# A helical minibinder against a betaproteobacterial carrier domain

Target, a carrier domain-containing protein from Betaproteobacteria: MPHENEKNDLELIRNFLKDRIGPAQTEKIVPEATLTDLGIDSLMQVELLFEFEDKTGISVPTDIPPPKTVGELLQQLKEIRSRQAIK

Starting binder, 82 residues: SEEELEELLAKIIRRRLEEKRPYIKPYIKQEIKEALAKEGEEEEEEELDEEVEDIIEDAVDEAIDILMERLLKKLLKKAKSQ

Modelled complex:
């Protein structure tokens, strides 16, 4: 169910960012939004990836480049899941 | 004891963070190099690569320490709330 996984990943991102950037900013979490404009720095991105690993059991590879937008982040999580499903 | 459990969790978290050092370092390196380029030190970047690399490694070490503390605190908070 690829649509259900994408919804779960978006929910994970929104919950993570709600605690970090506050509920007033969560409405700005759209695919075209840049992570830096939302106030999301490198450490927050690493924390998000660790939370993803903890909740899914999927190891995040180190060869995936830093995402620029929320949409790119969602694509990366989808790609990571796809690599786990093949193996 | 709880103190021994916390020490074990901290070691596990630090090990995981060190495994992700190749992921963390490019972010830090890019931010430092962009800051130096903004200061107009682009020509010095090549001669400062060794000094900049030392700065980057120190920043990555600090980032790992910060992340370890945040992740450990978060894990312990979840355990107490259950």
């Amino acid at each position: 169910m690829p649509h259900e996984n994408e919804k779960n990943d978006l929910e994970l991102i929104r919950n993570f960012l709600k605690d970090r950037i506050g509920p007033a900013q969560t409405e700005k979490i759209v695919p075209e939004a840049t992570l830096t404009d939302l106030g999301i720095d490198s450490l927050m991105q690493v924390e998000l990836l660790f939370e993803f690993e903890d909740k899914t059991g999927i190891s995040v590879p180190t060869d995936i480049p830093p995402p620029k937008t929320v949409g790119e982040l969602l694509q990366q999580l989808k790609e990571i899941r796809s690599r786990q499903a093949i193996k | 004891s709880e103190e021994e459990l916390e020490e074990l969790l901290a070691k596990i978290i630090r090990r995981r963070l060190e495994e992700k050092r190749p992921y963390i370092k490019p972010y830090i390196k890019q931010e430092i190099k962009e800051a130096l380029a903004k200061e107009g030190e682009e020509e010095e970047e090549e001669e400062l690569d060794e000094e900049v690399e030392d700065i980057i490694e120190d920043a990555v070490d600090e980032a790992i320490d910060i992340l370890m503390e945040r992740l450990l605190k978060k894990l312990l908070k979840k355990a107490k709330s259950q």

The target site centered on a helix bearing the hydrophobic Leu43, Val46, Leu49 and Phe50 and the acidic Glu47, Glu51, Glu53 and Asp54. Beside it ran a proline-rich loop, from Ser59 to Lys68. Both binder helices lay against this surface.

Every statement about binding rests on prediction, with structures and outcomes alike computed rather than measured. Each step changed the current lead, initially the starting binder, and was compared with it.

## Around target Phe50 and Glu53

Step 1 put lysine in place of Arg16 in the first helix and tyrosine in place of Leu71 in the second, and ranked about level. Both original residues had rested on target Phe50, and the arginine had formed salt bridges with target Glu53 and Asp54. The lysine held no steady contact and the tyrosine only grazed the target. The pose shifted, however, and new packing by binder Tyr23 may have compensated. Neither change was kept.

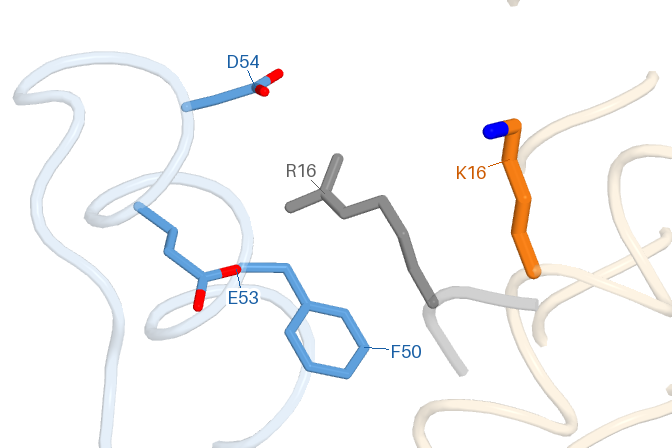
Lysine in place of Arg16 near target Phe50, Glu53 and Asp54, with the old side chain gray, the new one orange and target residues blue. Throughout, dashed lines are the polar contacts of just the one model drawn; the text goes by what most predictions agree on, which may be fewer bonds.

In step 2, isoleucine in place of Lys20 was computed to be unfavorable and was dropped. The lysine had lain against target Phe50, paired with Glu53 and hydrogen-bonded to the Val60 backbone. Isoleucine can make neither polar interaction, which may be why no reliable pose emerged.

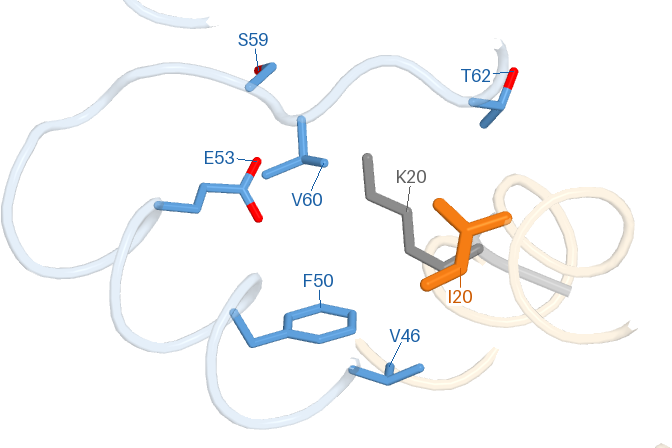
Isoleucine in place of Lys20, with target Phe50, Glu53 and Val60.

Leucine in place of Arg16, step 3, left the ranking essentially unchanged and was not adopted. The arginine's packing and salt bridges again disappeared, while binder Ile24 moved from target Val46 to Phe50. Those salt bridges therefore appeared dispensable.

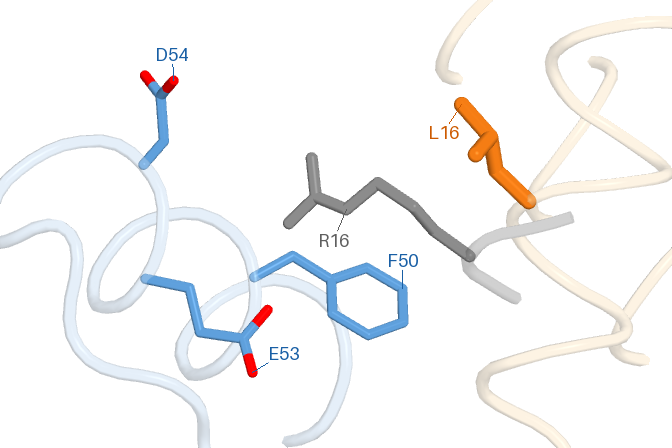
Leucine in place of Arg16, with target Phe50, Glu53 and Asp54.

## Between target Leu49 and the loop

Step 4 introduced serine in place of Tyr23 and alanine in place of Pro26; it ranked better and became the current lead. Serine gave up the tyrosine's packing on target Leu49 and only brushed the loop. Alanine reached target Pro66, where the proline had made no steady contact, and binder Pro22 gained target Thr62. Removing a mid-helix proline may have helped, but neither change was tested alone.

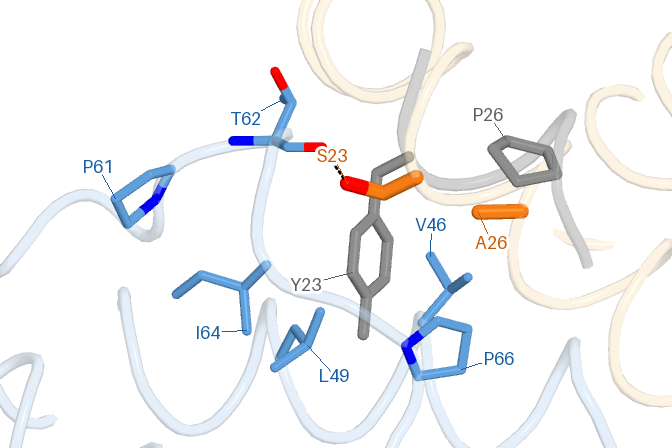
Serine in place of Tyr23 and alanine in place of Pro26, with target Leu49, Thr62 and Pro66.

Leucine in place of Ser23 was computed to be favorable in step 5 and was carried forward. It packed against target Leu49 and Thr62, probably filling hydrophobic space that serine was too small to reach. Binder Tyr27 also traded target Val46 for Pro65 and Pro67.

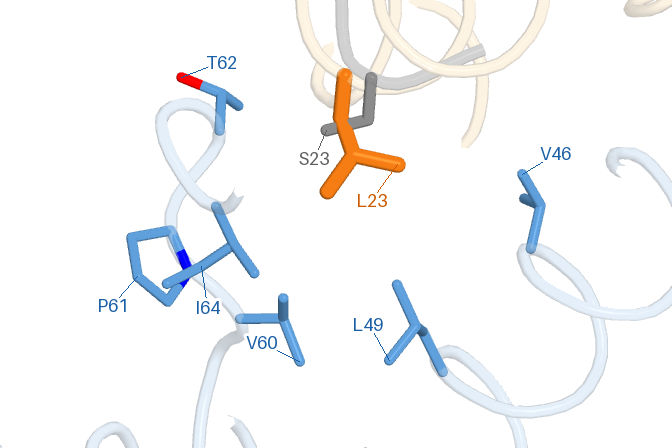
Leucine in place of Ser23, with target Leu49 and Thr62.

## Along the target's helix

Step 6 combined tryptophan in place of Leu17, glutamine in place of Pro22, threonine in place of Gln30 and phenylalanine in place of Leu67. It ranked far worse and was discarded. Positions 17 and 30 kept their target partners, Phe50 and Pro66, but position 22 lost Thr62. Of the leucine's target contacts at Leu43, Val46 and Glu47, Phe67 retained only the first. No single cause could be separated.

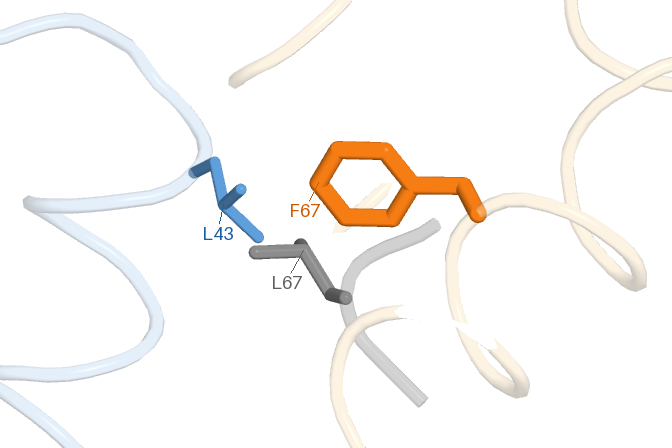
Phenylalanine in place of Leu67 by target Leu43, with the old binder laid onto the new pose.

For step 7, arginine in place of Lys25, phenylalanine in place of Tyr27, alanine in place of Ile28 and leucine in place of Lys80 were computed to be neutral and were not kept. Phe27 reproduced the tyrosine's packing on target Gln45, Leu49 and the loop prolines, suggesting that the hydroxyl added little. The other positions had little or no contact.

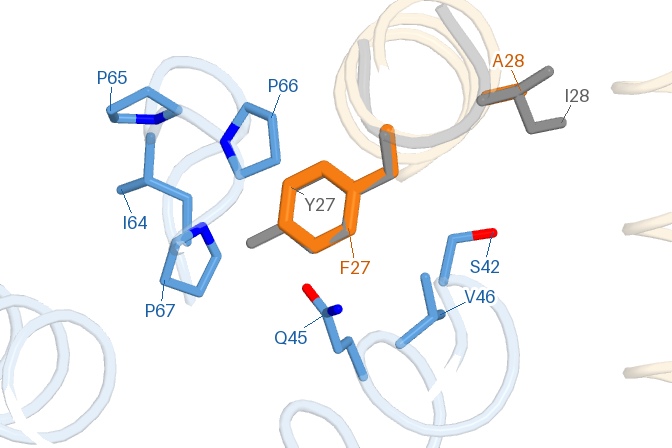
Phenylalanine in place of Tyr27 and alanine in place of Ile28, with target Ser42, Gln45 and Pro66.

With valine in place of Ala26, methionine in place of Ile66 and histidine in place of Arg70, step 8 ranked worse and was set aside. The first two changes preserved existing contacts. Histidine, shorter and mostly uncharged, lost the arginine's salt bridge to target Glu47, a possible but unisolated cause.

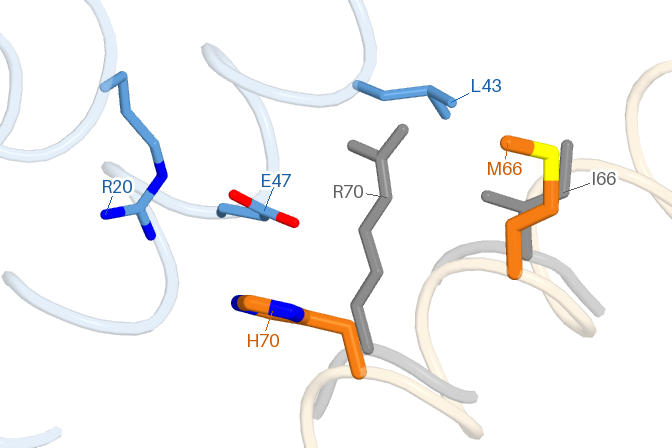
Histidine in place of Arg70 and methionine in place of Ile66, with target Arg20, Leu43 and Glu47.

Asparagine in place of Lys74 made no appreciable difference to the ranking in step 9, so the current lead stayed. The change removed both a salt bridge to target Glu51 and a like-charge approach to target Arg20, effects that may have canceled.

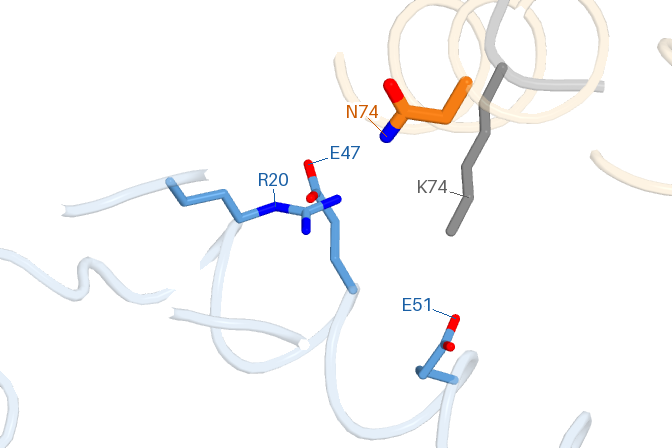
Asparagine in place of Lys74, with target Arg20, Glu47 and Glu51.

## The loop and the area around target Ser42

Step 10 tried tryptophan in place of Leu23, tyrosine in place of Glu31 and asparagine in place of Arg70. The set was computed to be strongly unfavorable and was dropped. Tryptophan added target Val60 to the leucine's contacts, but binder Pro22 and Tyr27 each lost a loop contact, perhaps through crowding. Tyr31 lacked the glutamate's hydrogen bond to target Ser42, and Asn70 reduced the salt bridge with target Glu47 to a hydrogen bond.

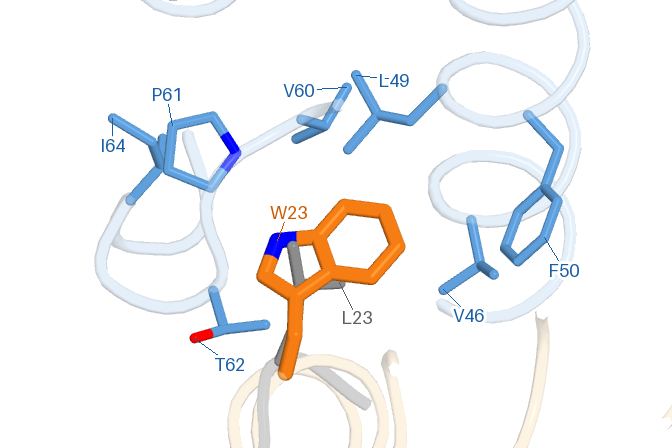
Tryptophan in place of Leu23, with target Leu49, Val60 and Thr62.

Step 11, with phenylalanine in place of Tyr27, glutamine in place of Gly40 and isoleucine in place of Lys74, ranked better and became the current lead. Phe27 kept most of the ring's contacts. Ile74 merely brushed target Glu47, shedding the lysine's salt bridge and its like-charge approach. Binder Leu71 took up target Leu43 and Val46 as Leu67 withdrew. Gln40 made no steady contact, though glutamine suits a helix better than glycine. Which change mattered remained unresolved.

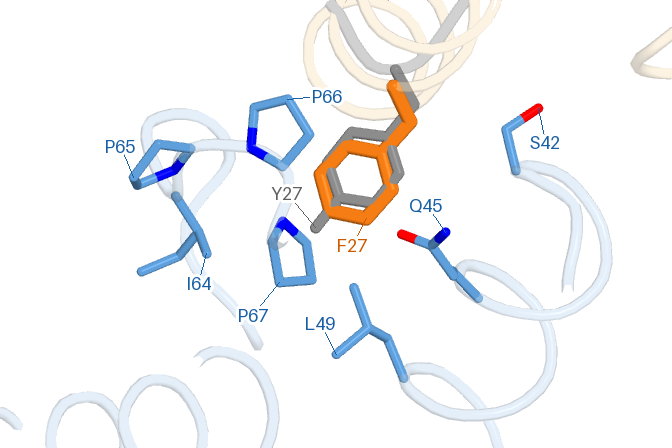
Phenylalanine in place of Tyr27, with target Gln45, Leu49, Pro66 and Pro67.

## The hydrophobic patch and its edges

Step 12 placed tyrosine in place of Leu17, arginine in place of Lys20, lysine in place of Leu67 and aspartate in place of Leu71; it ranked much worse and was rejected. Tyr17 stayed on target Phe50. Binder Arg20 retained target Glu53 but lost the lysine's hydrogen bonds to Ser59 and Val60. Asp71 exchanged packing on target Leu43 and Val46 for a position near the like-charged Glu47. These costs plausibly outweighed new salt bridges to that glutamate from binder Lys67 and Arg70.

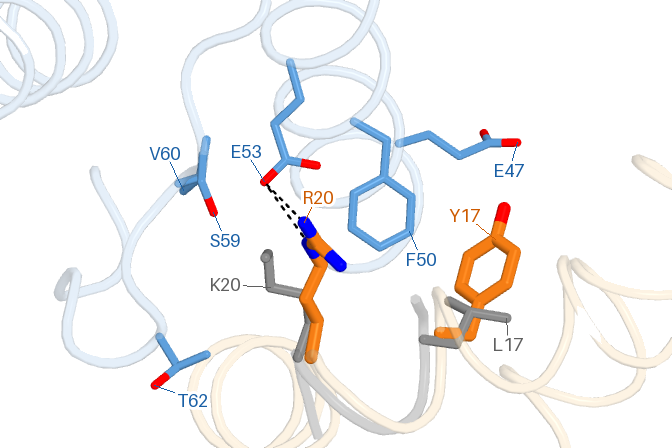
Arginine in place of Lys20 and tyrosine in place of Leu17, with target Phe50, Glu53, Ser59 and Val60.

Phenylalanine in place of Leu67, alone in step 13, was computed to be neutral and was not retained. The ring packed on target Ser42 and Leu43, whereas leucine had only grazed Leu43. Added contact was evidently not enough, although this tolerance suggested that Phe67 alone did not explain step 6.

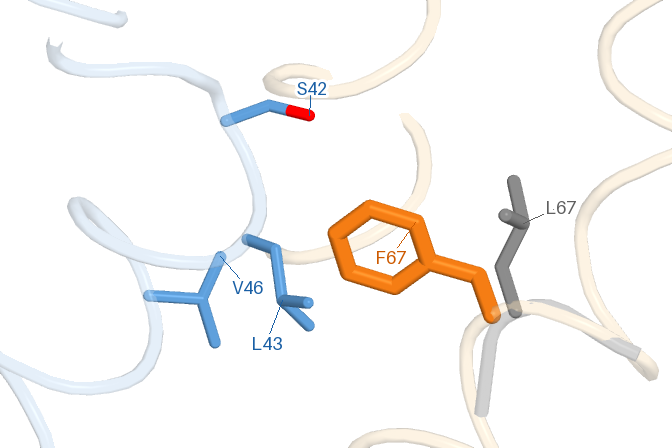
Phenylalanine in place of Leu67, with target Ser42, Leu43 and Val46.

In step 14, phenylalanine in place of Leu23, arginine in place of Glu34, methionine in place of Lys38 and serine in place of Glu45 ranked far worse and were discarded. Phe23 added target Ile64, but binder Phe27 lost target Leu49. Met38 and Ser45 gave up salt bridges to target Asp37 and Lys68, respectively, while Arg34 brought a positive charge near that lysine. Crowding, charge or both could have been responsible.

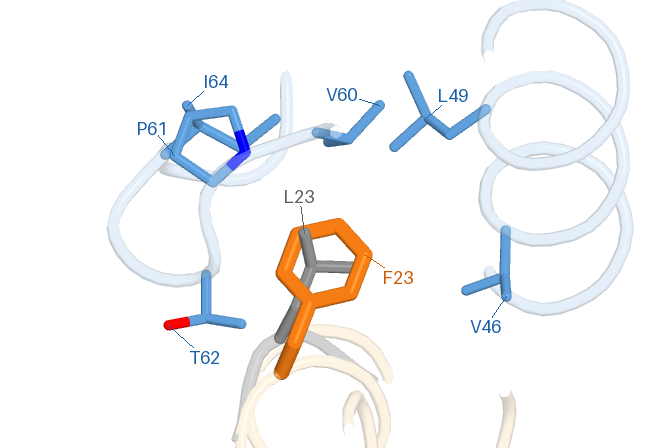
Phenylalanine in place of Leu23, with target Leu49, Thr62 and Ile64.

Step 15 brought proline in place of Glu50, methionine in place of Leu67, glutamate in place of Lys73 and alanine in place of Ser81. The combination was computed to be favorable and became the current lead. Only Met67 touched the target steadily, spreading across Ser42, Leu43 and Val46 where leucine had hardly reached. Its flexible hydrophobic chain may have suited that surface, although the other changes could have acted through the binder's fold.

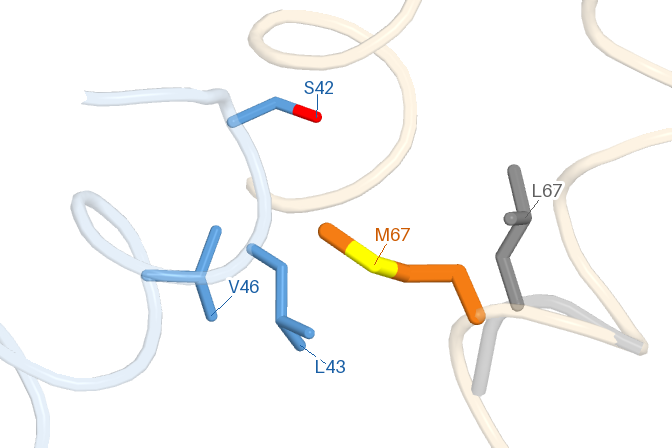
Methionine in place of Leu67, with target Ser42, Leu43 and Val46.

## The two ends of the site

Leucine in place of Phe27 and leucine in place of Gln30 ranked worse in step 16 and were not kept. Leu27 held target Gln45 and Pro66 but lost Val46, Leu49 and Pro67, suggesting that a broad ring was needed to span helix and loop. Leu30 stayed on target Pro66 and added Lys68.

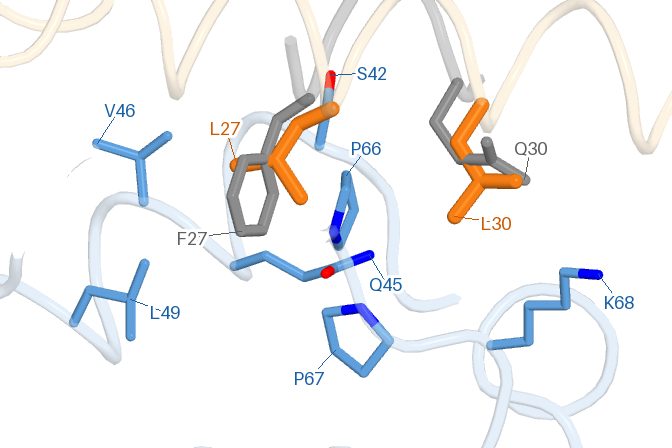
Leucine in place of both Phe27 and Gln30, with target Val46, Leu49, Pro66, Pro67 and Lys68.

Step 17, tyrosine in place of Arg16 with leucine in place of Lys20, was computed to be strongly unfavorable. No dependable pose was found. Both positive charges facing target Glu53 were gone, and steps 2 and 3 pointed to the lysine as the likelier loss.

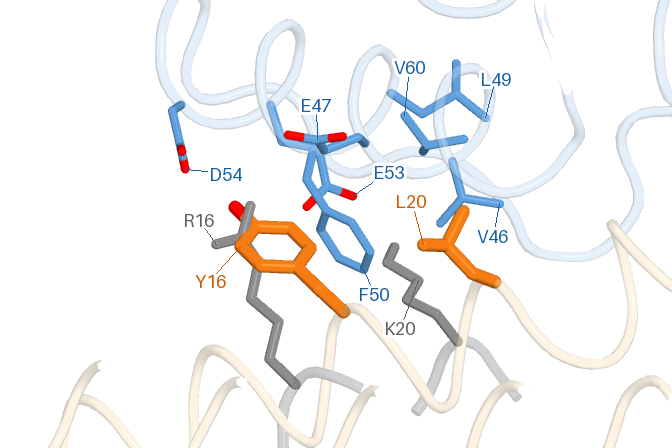
Leucine in place of Lys20 and tyrosine in place of Arg16, laid onto the earlier pose beside target Phe50, Glu53, Asp54 and Val60.

## What the predictions favor

The best design came from step 15 and carried the changes of steps 4, 5, 11 and 15. It ranked far better than the start, with a confidently predicted interface.

Its sequence: SEEELEELLAKIIRRRLEEKRPLIKAFIKQEIKEALAKEQEEEEEEELDPEVEDIIEDAVDEAIDIMMERLLEILLKKAKAQ

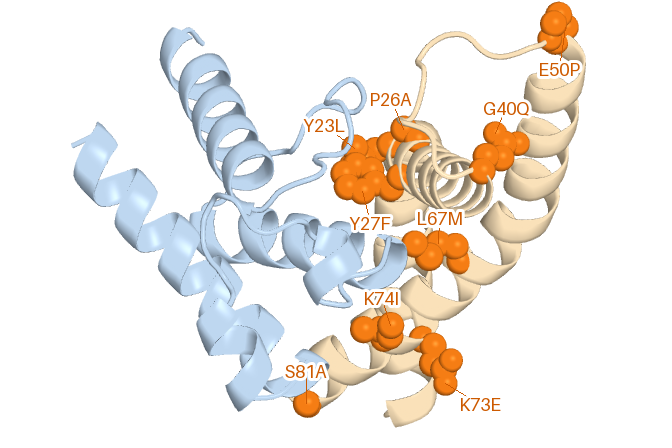
The final complex, with the target pale blue, the binder pale orange and side chains that differ from the start as orange spheres.

The predictions favored lysine at binder position 20, lying on target Phe50 and bonding to Glu53, Ser59 and the Val60 backbone. Every design that replaced it ranked worse, whereas binder Arg16 and Lys74 were replaceable.

Toward target Leu49 and the loop, they favored leucine at binder position 23, alanine at 26 and an aromatic ring at 27. Target Leu43 and Val46 appeared to suit hydrophobic partners, here binder Met67 and Leu71. Binder Leu17 covered target Phe50, and Glu31 hydrogen-bonded to target Ser42.

The clearest thing to avoid was losing binder Lys20. Bulky rings at binder positions 17 or 23, aspartate at 71, and loss of the polar contacts at 31, 38, 45 or 70 also accompanied worse predictions, but only in combination with other changes.